The target was the KH type-2 domain of small ribosomal subunit protein uS3 from Rickettsia typhi: IRDLINKWFNQAQISRVLIERPSNKSIIININAKKPNIIIGKNGSEIDKLKKAIENMTFLKEVYINIHEVR

The starting binder was a 121-residue nanobody, numbered sequentially rather than by an antibody scheme: EVQLVESGGGLVQPGGSLTLSCAASGFTSSFYISAWYRQAPGKKRELVAGIISPDVKNYMDSVKGRFTISRDNAKNSVYLQMNSLRAEDTAVYYCARLGFDGESPSWTLHWGQGTLVTVSS

The site was largely hydrophobic. The nanobody's CDR3 loop lay against helical target residues, including Ile38, Ile39 and Leu50, while CDR1 and CDR2 reached the strand bearing Val17 and Ile19. Loop and framework side chains together surrounded the target's Met57, Thr58 and Phe59. None of these binders was made or assayed, so every structure and outcome is a prediction. Each variant was compared with its parent, the best design up to that point.

The first variant combined serine 29 to methionine, serine 30 to leucine, asparagine 58 to leucine and arginine 97 to methionine. Ser29 had contacted target Phe9, and Asn58 target Thr58, while the other two only grazed the surface. The predicted verdict was an impaired binder. No reliable complex emerged, and no single mutation could be blamed.

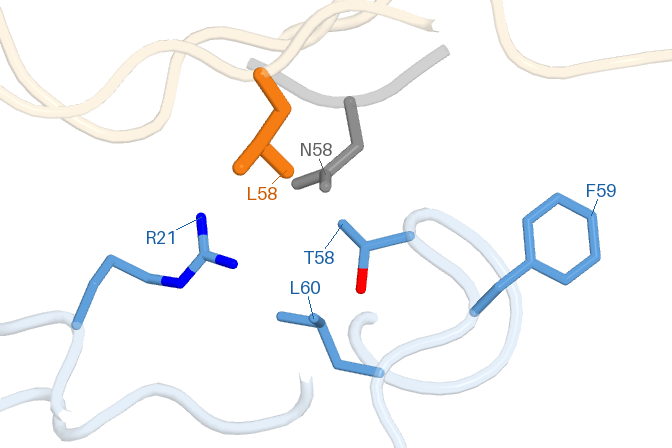
Asparagine 58 to leucine, with the old side chain gray, the new one orange, and target Arg21, Thr58, Phe59 and Leu60 blue. Throughout, dashed lines are the polar contacts of just the one model drawn; some don't hold up in repeat predictions, and the text doesn't count them.

Phenylalanine 100 to tryptophan enlarged a CDR3 ring that rested on target Ile38. Its computed effect was to leave binding about as it was. The indole's placement was uncertain, and the parent was retained.

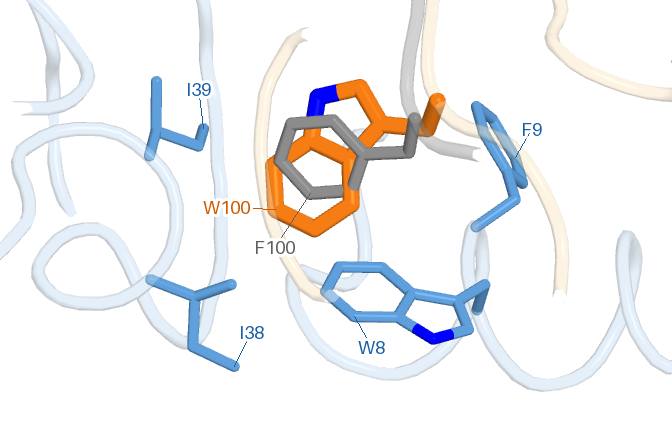
Phenylalanine 100 to tryptophan, near target Trp8, Phe9, Ile38 and Ile39.

Alanine 35 to valine added two methyl groups where the binder met target Met57. This variant was predicted to lose affinity. It could not be positioned with confidence, but a branched side chain may have crowded the methionine.

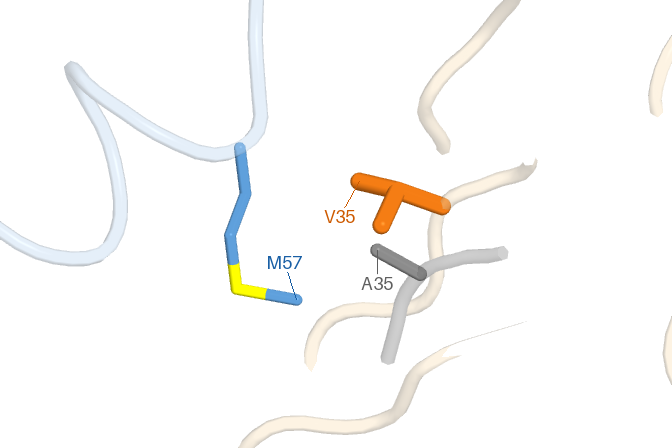
Alanine 35 to valine, beside target Met57.

Glycine 26 to arginine, serine 29 to lysine, phenylalanine 100 to tryptophan and serine 106 to arginine came together. Gly26 had no stable partner, Ser29 and Phe100 met target Phe9 and Ile38 respectively, and Ser106 brushed target Glu46 and Lys49. The set made modelled binding little different and was not kept. The nanobody shifted, bringing Trp100 against target Phe9, Ile14 and Leu50 while its Trp107 let go of target Glu46. Gains and losses may have cancelled.

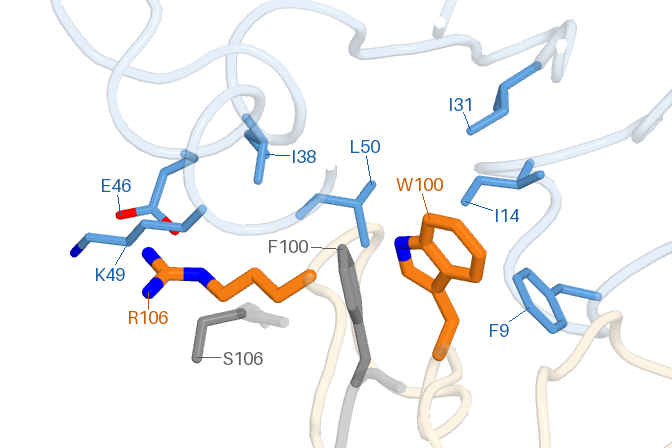
Phenylalanine 100 to tryptophan and serine 106 to arginine, with target Phe9, Ile14, Ile38, Glu46 and Leu50.

Leucine 109 to methionine altered another binder contact with target Met57. The prediction was an equivalent binder, so the parent stayed. Met109 preserved that contact, as a similarly sized hydrophobic residue might, although the hydrogen bond from binder Tyr37 to the backbone of target Asn56 was lost.

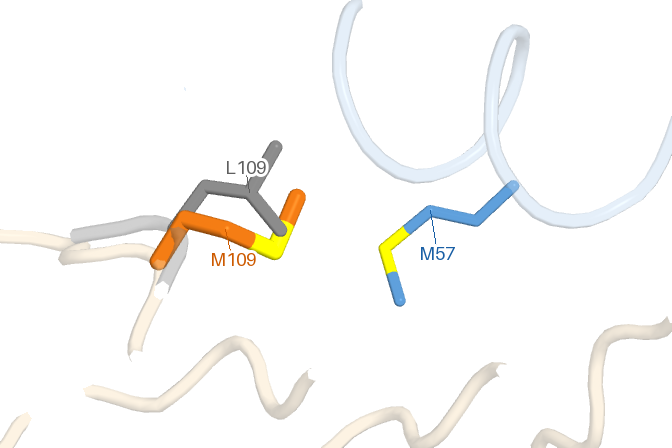
Leucine 109 to methionine, beside target Met57.

Tryptophan 107 to isoleucine replaced a residue that lay against target Ile39, Glu46 and Leu50 and hydrogen-bonded to Glu46 through its own backbone. The expected effect was to weaken binding. No dependable structure resulted, but isoleucine probably could not cover the surface that the broad indole had.

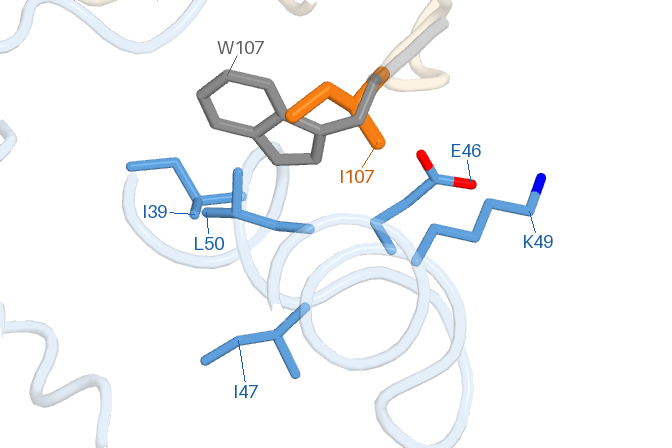
Tryptophan 107 to isoleucine, among target Ile39, Glu46, Lys49 and Leu50.

Serine 53 to threonine changed a CDR2 residue that only skimmed target Ile19. The variant roughly kept its predicted affinity and was not adopted. Its geometry was unresolved, though a conservative change at a marginal contact might well matter little.

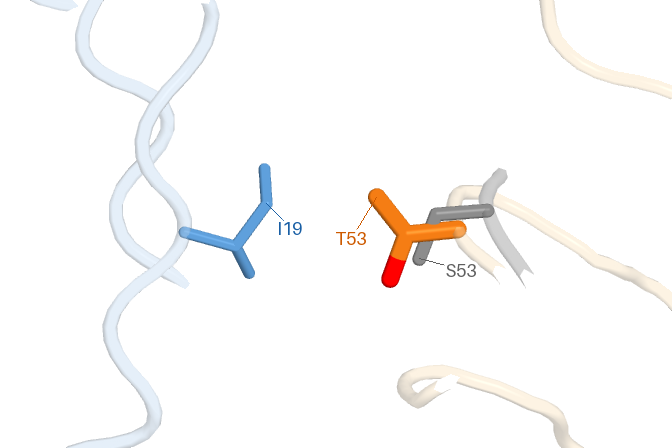
Serine 53 to threonine, near target Ile19.

Alanine 35 to leucine put a longer side chain in place of the methyl facing target Met57. It made computed binding weaker, with no trustworthy pose. Together with the valine result, this suggested that the position had little room to spare.

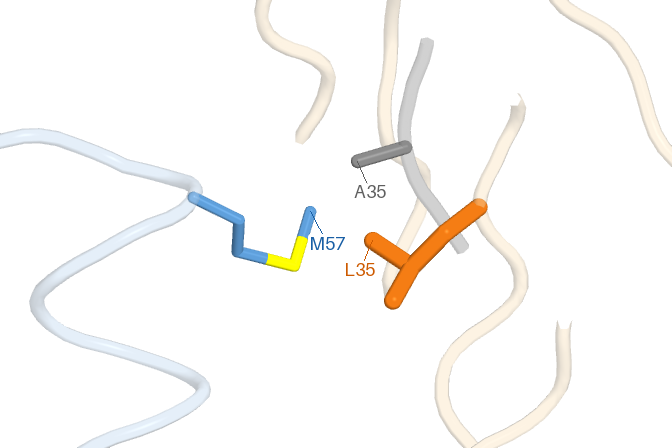
Alanine 35 to leucine, beside target Met57.

Serine 30 to tyrosine enlarged a residue in light contact with target Phe9 and Ile14. The modelled verdict was a comparable binder, and serine stayed. The ring spread along target Ile14, Ser15, Arg16 and Val17, while binder Val56 lost target Ile19. Touching more residues did not by itself bring a gain.

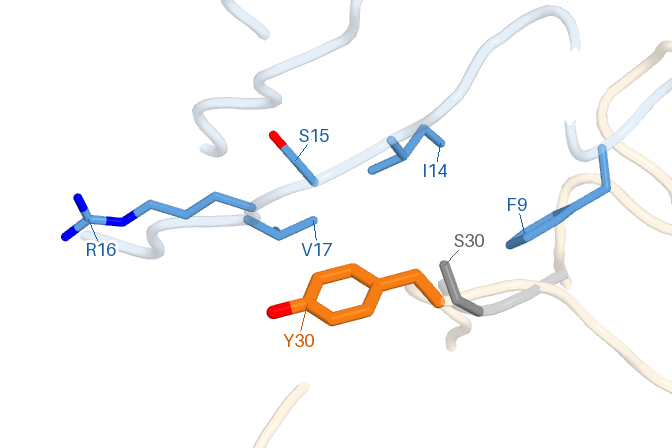
Serine 30 to tyrosine, with target Phe9 and Ile14 through Val17.

Isoleucine 52 to phenylalanine introduced a ring where CDR2 met target Ile19 and Thr58. Its predicted effect was to weaken binding. The complex was poorly defined, so a bad fit of the rigid ring was only a possible cause.

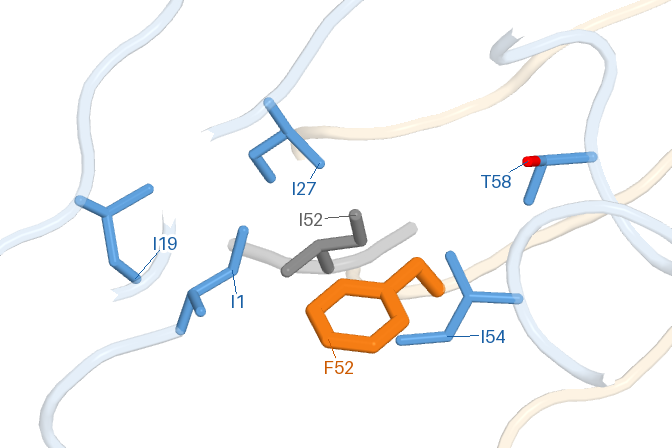
Isoleucine 52 to phenylalanine, among target Ile19, Ile27, Ile54 and Thr58.

Phenylalanine 31 to proline removed the CDR1 aromatic group lying on target Val17. The variant lost affinity in the calculation and had no well-defined placement. Proline offers less hydrophobic surface and restricts the backbone, and either could have mattered.

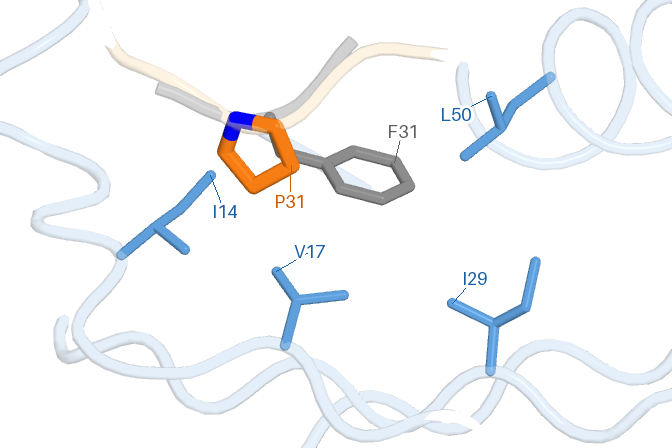
Phenylalanine 31 to proline, with target Ile14, Val17, Ile29 and Leu50.

Glycine 26 to lysine added a charged side chain at a position with no lasting target contact. It made predicted binding far stronger, and this variant became the parent. Lys26 merely brushed target Trp8. Elsewhere, binder Phe31 gained target Ile29 and binder Asn58 gained target Phe59, while binder Ile52 and Val56 left target Ile19. These contacts did not readily explain so large a gain, and the earlier set containing Arg26 had shown none.

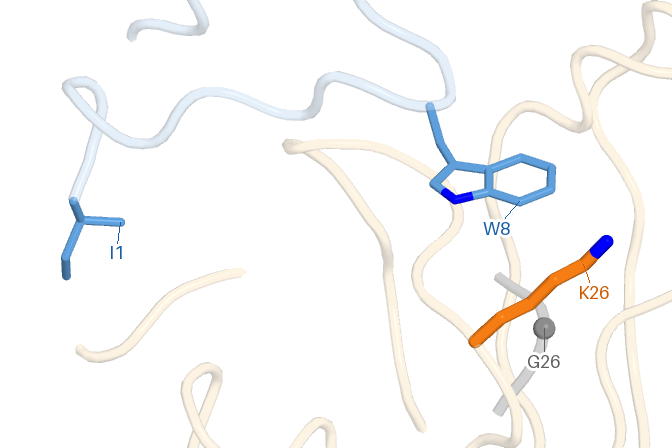
Glycine 26 to lysine, with target Ile1 and Trp8.

The Lys26 parent received serine 29 to glycine, glycine 50 to methionine, tyrosine 59 to tryptophan and alanine 96 to tyrosine. Ser29 now had no regular partner, Gly50 and Ala96 grazed target Met57, and Tyr59 grazed target Phe59. The computed verdict was a severely impaired binder, without a reliable pose. Crowding around Met57 was plausible, but the mutations were not separated.

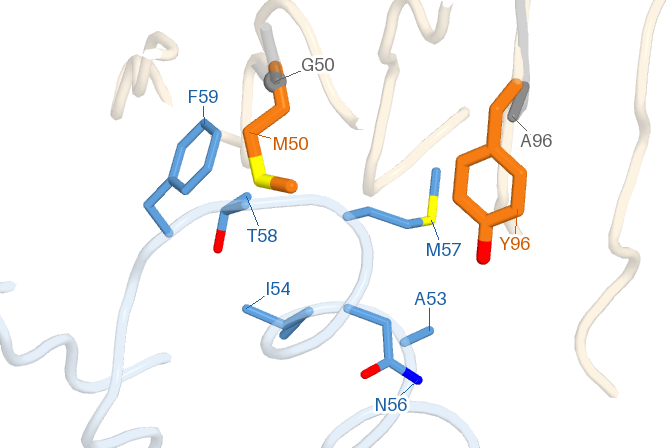
Alanine 96 to tyrosine and glycine 50 to methionine, laid onto the parent's pose near target Asn56, Met57, Thr58 and Phe59.

Leucine 98 to phenylalanine changed a CDR3 residue seated on target Leu50, Ala53 and Met57. The modelled effect was to weaken binding. The ring retained all those neighbours and added target Lys49, so the contacts did not account for the loss. An aliphatic shape may suit this helix face better.

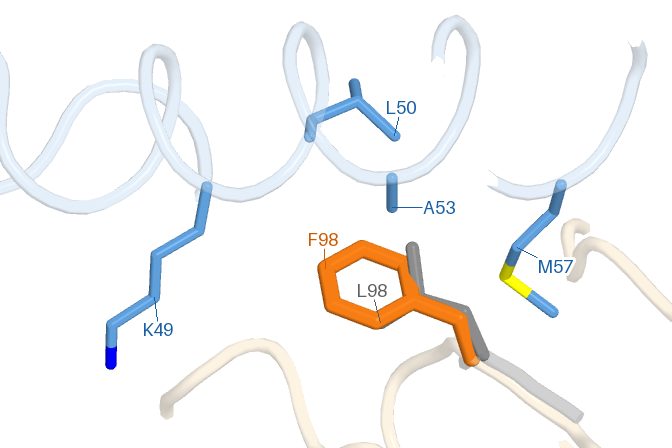
Leucine 98 to phenylalanine, against target Lys49, Leu50, Ala53 and Met57.

Serine 29 to leucine placed a hydrophobic group where the parent had no consistent target contact. The variant was predicted to lose a great deal of affinity. With no dependable model of the complex, the cause remained unclear.

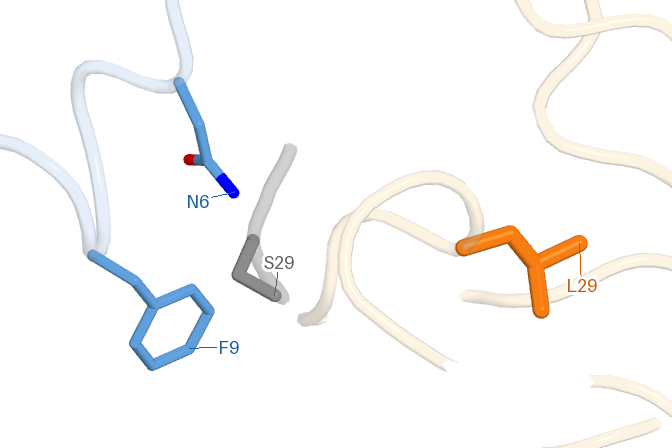
Serine 29 to leucine, laid onto the parent's pose near target Asn6 and Phe9.

Glycine 102 to tryptophan added a large ring at a CDR3 position lacking any steady partner. It made expected binding stronger and was carried forward with Lys26. Trp102 lay against target Asn10, Gln13, Ile38 and Ile39, and binder Phe31 gained target Ile31. The indole probably helped by covering hydrophobic surface that glycine could not reach.

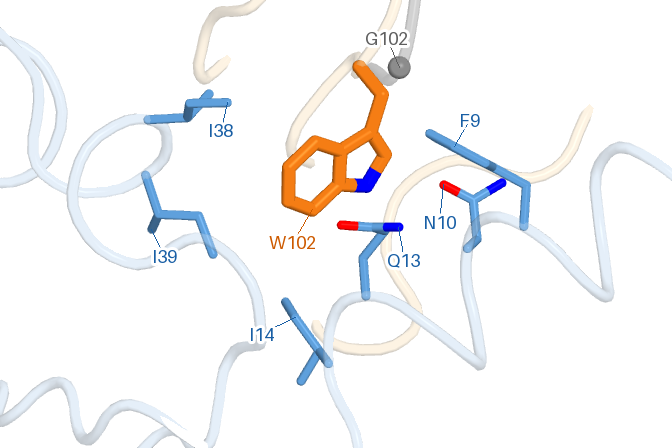
Glycine 102 to tryptophan, among target Asn10, Gln13, Ile38 and Ile39.

Next came serine 29 to phenylalanine, leucine 98 to phenylalanine, phenylalanine 100 to tyrosine and tryptophan 102 to glycine. Ser29 had skimmed target Asn10 and Ile14, Leu98 sat on the helix bearing target Leu50, and both aromatics covered target Ile38 and Ile39. The prediction was a greatly impaired binder. In a shifted pose, Tyr100 scarcely reached those isoleucines and Gly102 left them. Uncovering that patch probably contributed, as might Phe98, already unfavorable alone.

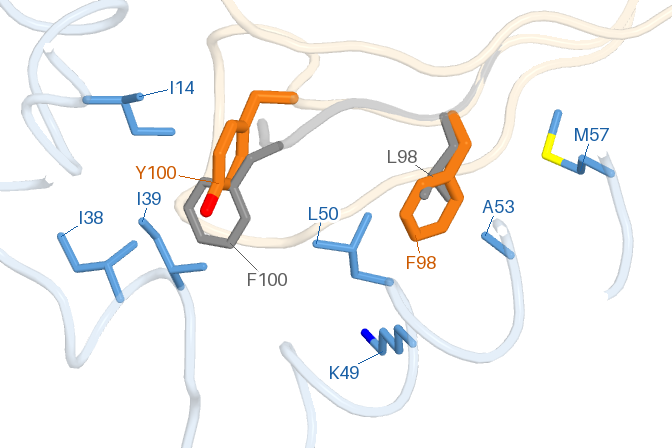
Leucine 98 to phenylalanine and phenylalanine 100 to tyrosine, with target Ile38, Ile39, Leu50, Ala53 and Met57.

Another variant joined serine 30 to arginine, isoleucine 33 to valine, asparagine 58 to serine and leucine 98 to isoleucine. Ser30 had hydrogen-bonded to the backbone of target Ile14, and Ile33 met target Ile54 and Met57. Asn58 brushed target Thr58 through Leu60, and Leu98 covered target Leu50, Ala53 and Met57. The predicted effect was to strengthen binding, and all four were kept. Arg30 hydrogen-bonded to the target backbone at Ile14 and Ser15, and Ser58 did so at Phe59. Val33 retained target Ile54, and Ile98 kept leucine's partners. The added hydrogen bonds may have helped, though no mutation could be credited individually.

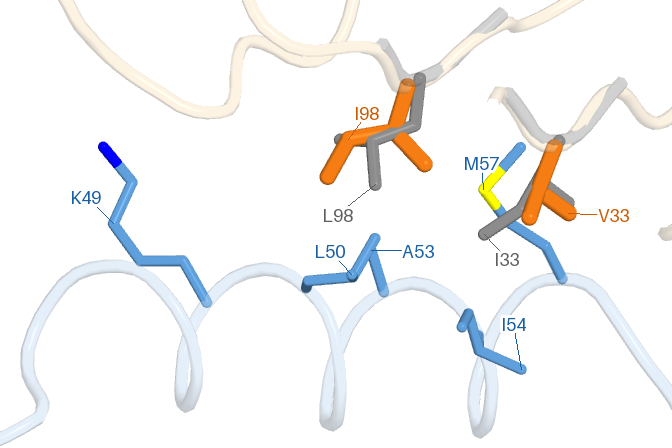
Leucine 98 to isoleucine and isoleucine 33 to valine, against target Leu50, Ala53, Ile54 and Met57.

That variant was the best overall, predicted to bind far better than the start and modelled with a confident interface. It carried Lys26, Arg30, Val33, Ser58, Ile98 and Trp102: EVQLVESGGGLVQPGGSLTLSCAASKFTSRFYVSAWYRQAPGKKRELVAGIISPDVKSYMDSVKGRFTISRDNAKNSVYLQMNSLRAEDTAVYYCARIGFDWESPSWTLHWGQGTLVTVSS

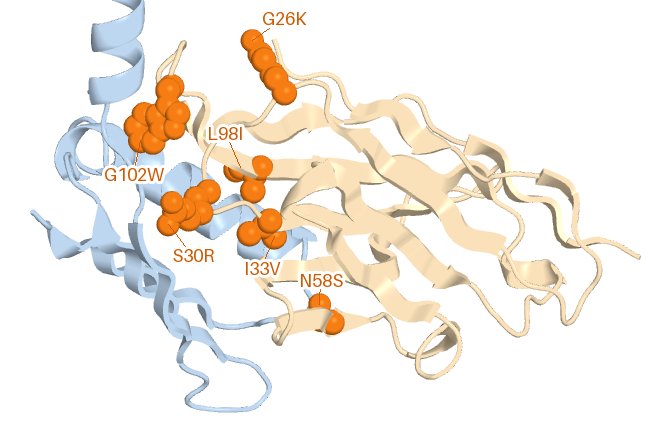
The final complex, with the target pale blue, the binder pale orange and side chains that differ from the start as orange spheres.

For this target, the predictions favored broad hydrophobic coverage edged with hydrogen bonds. Large aromatics at binder positions 100, 102 and 107 covered the region around target Ile38 and Ile39, with Trp107 extending to Glu46 and Leu50. Binder Phe31 bridged the target's strands and helix, while aliphatic residues suited positions 33, 52 and 98. Target Met57 was best met by a small Ala35 alongside the binder's Leu47, Ile98 and Leu109, and target Phe59 by framework Leu47 and Met60. The binder's Arg30, Tyr37 and Ser58 supplied hydrogen bonds to the target backbone, and its Ser106 bonded to target Glu46 and Lys49.

The predictions also favored lysine at binder position 26 and serine over leucine at 29, for reasons the contacts did not reveal. They argued against extra bulk at 35, phenylalanine at 52 or 98, proline at 31, and giving up the tryptophan at 102 or 107.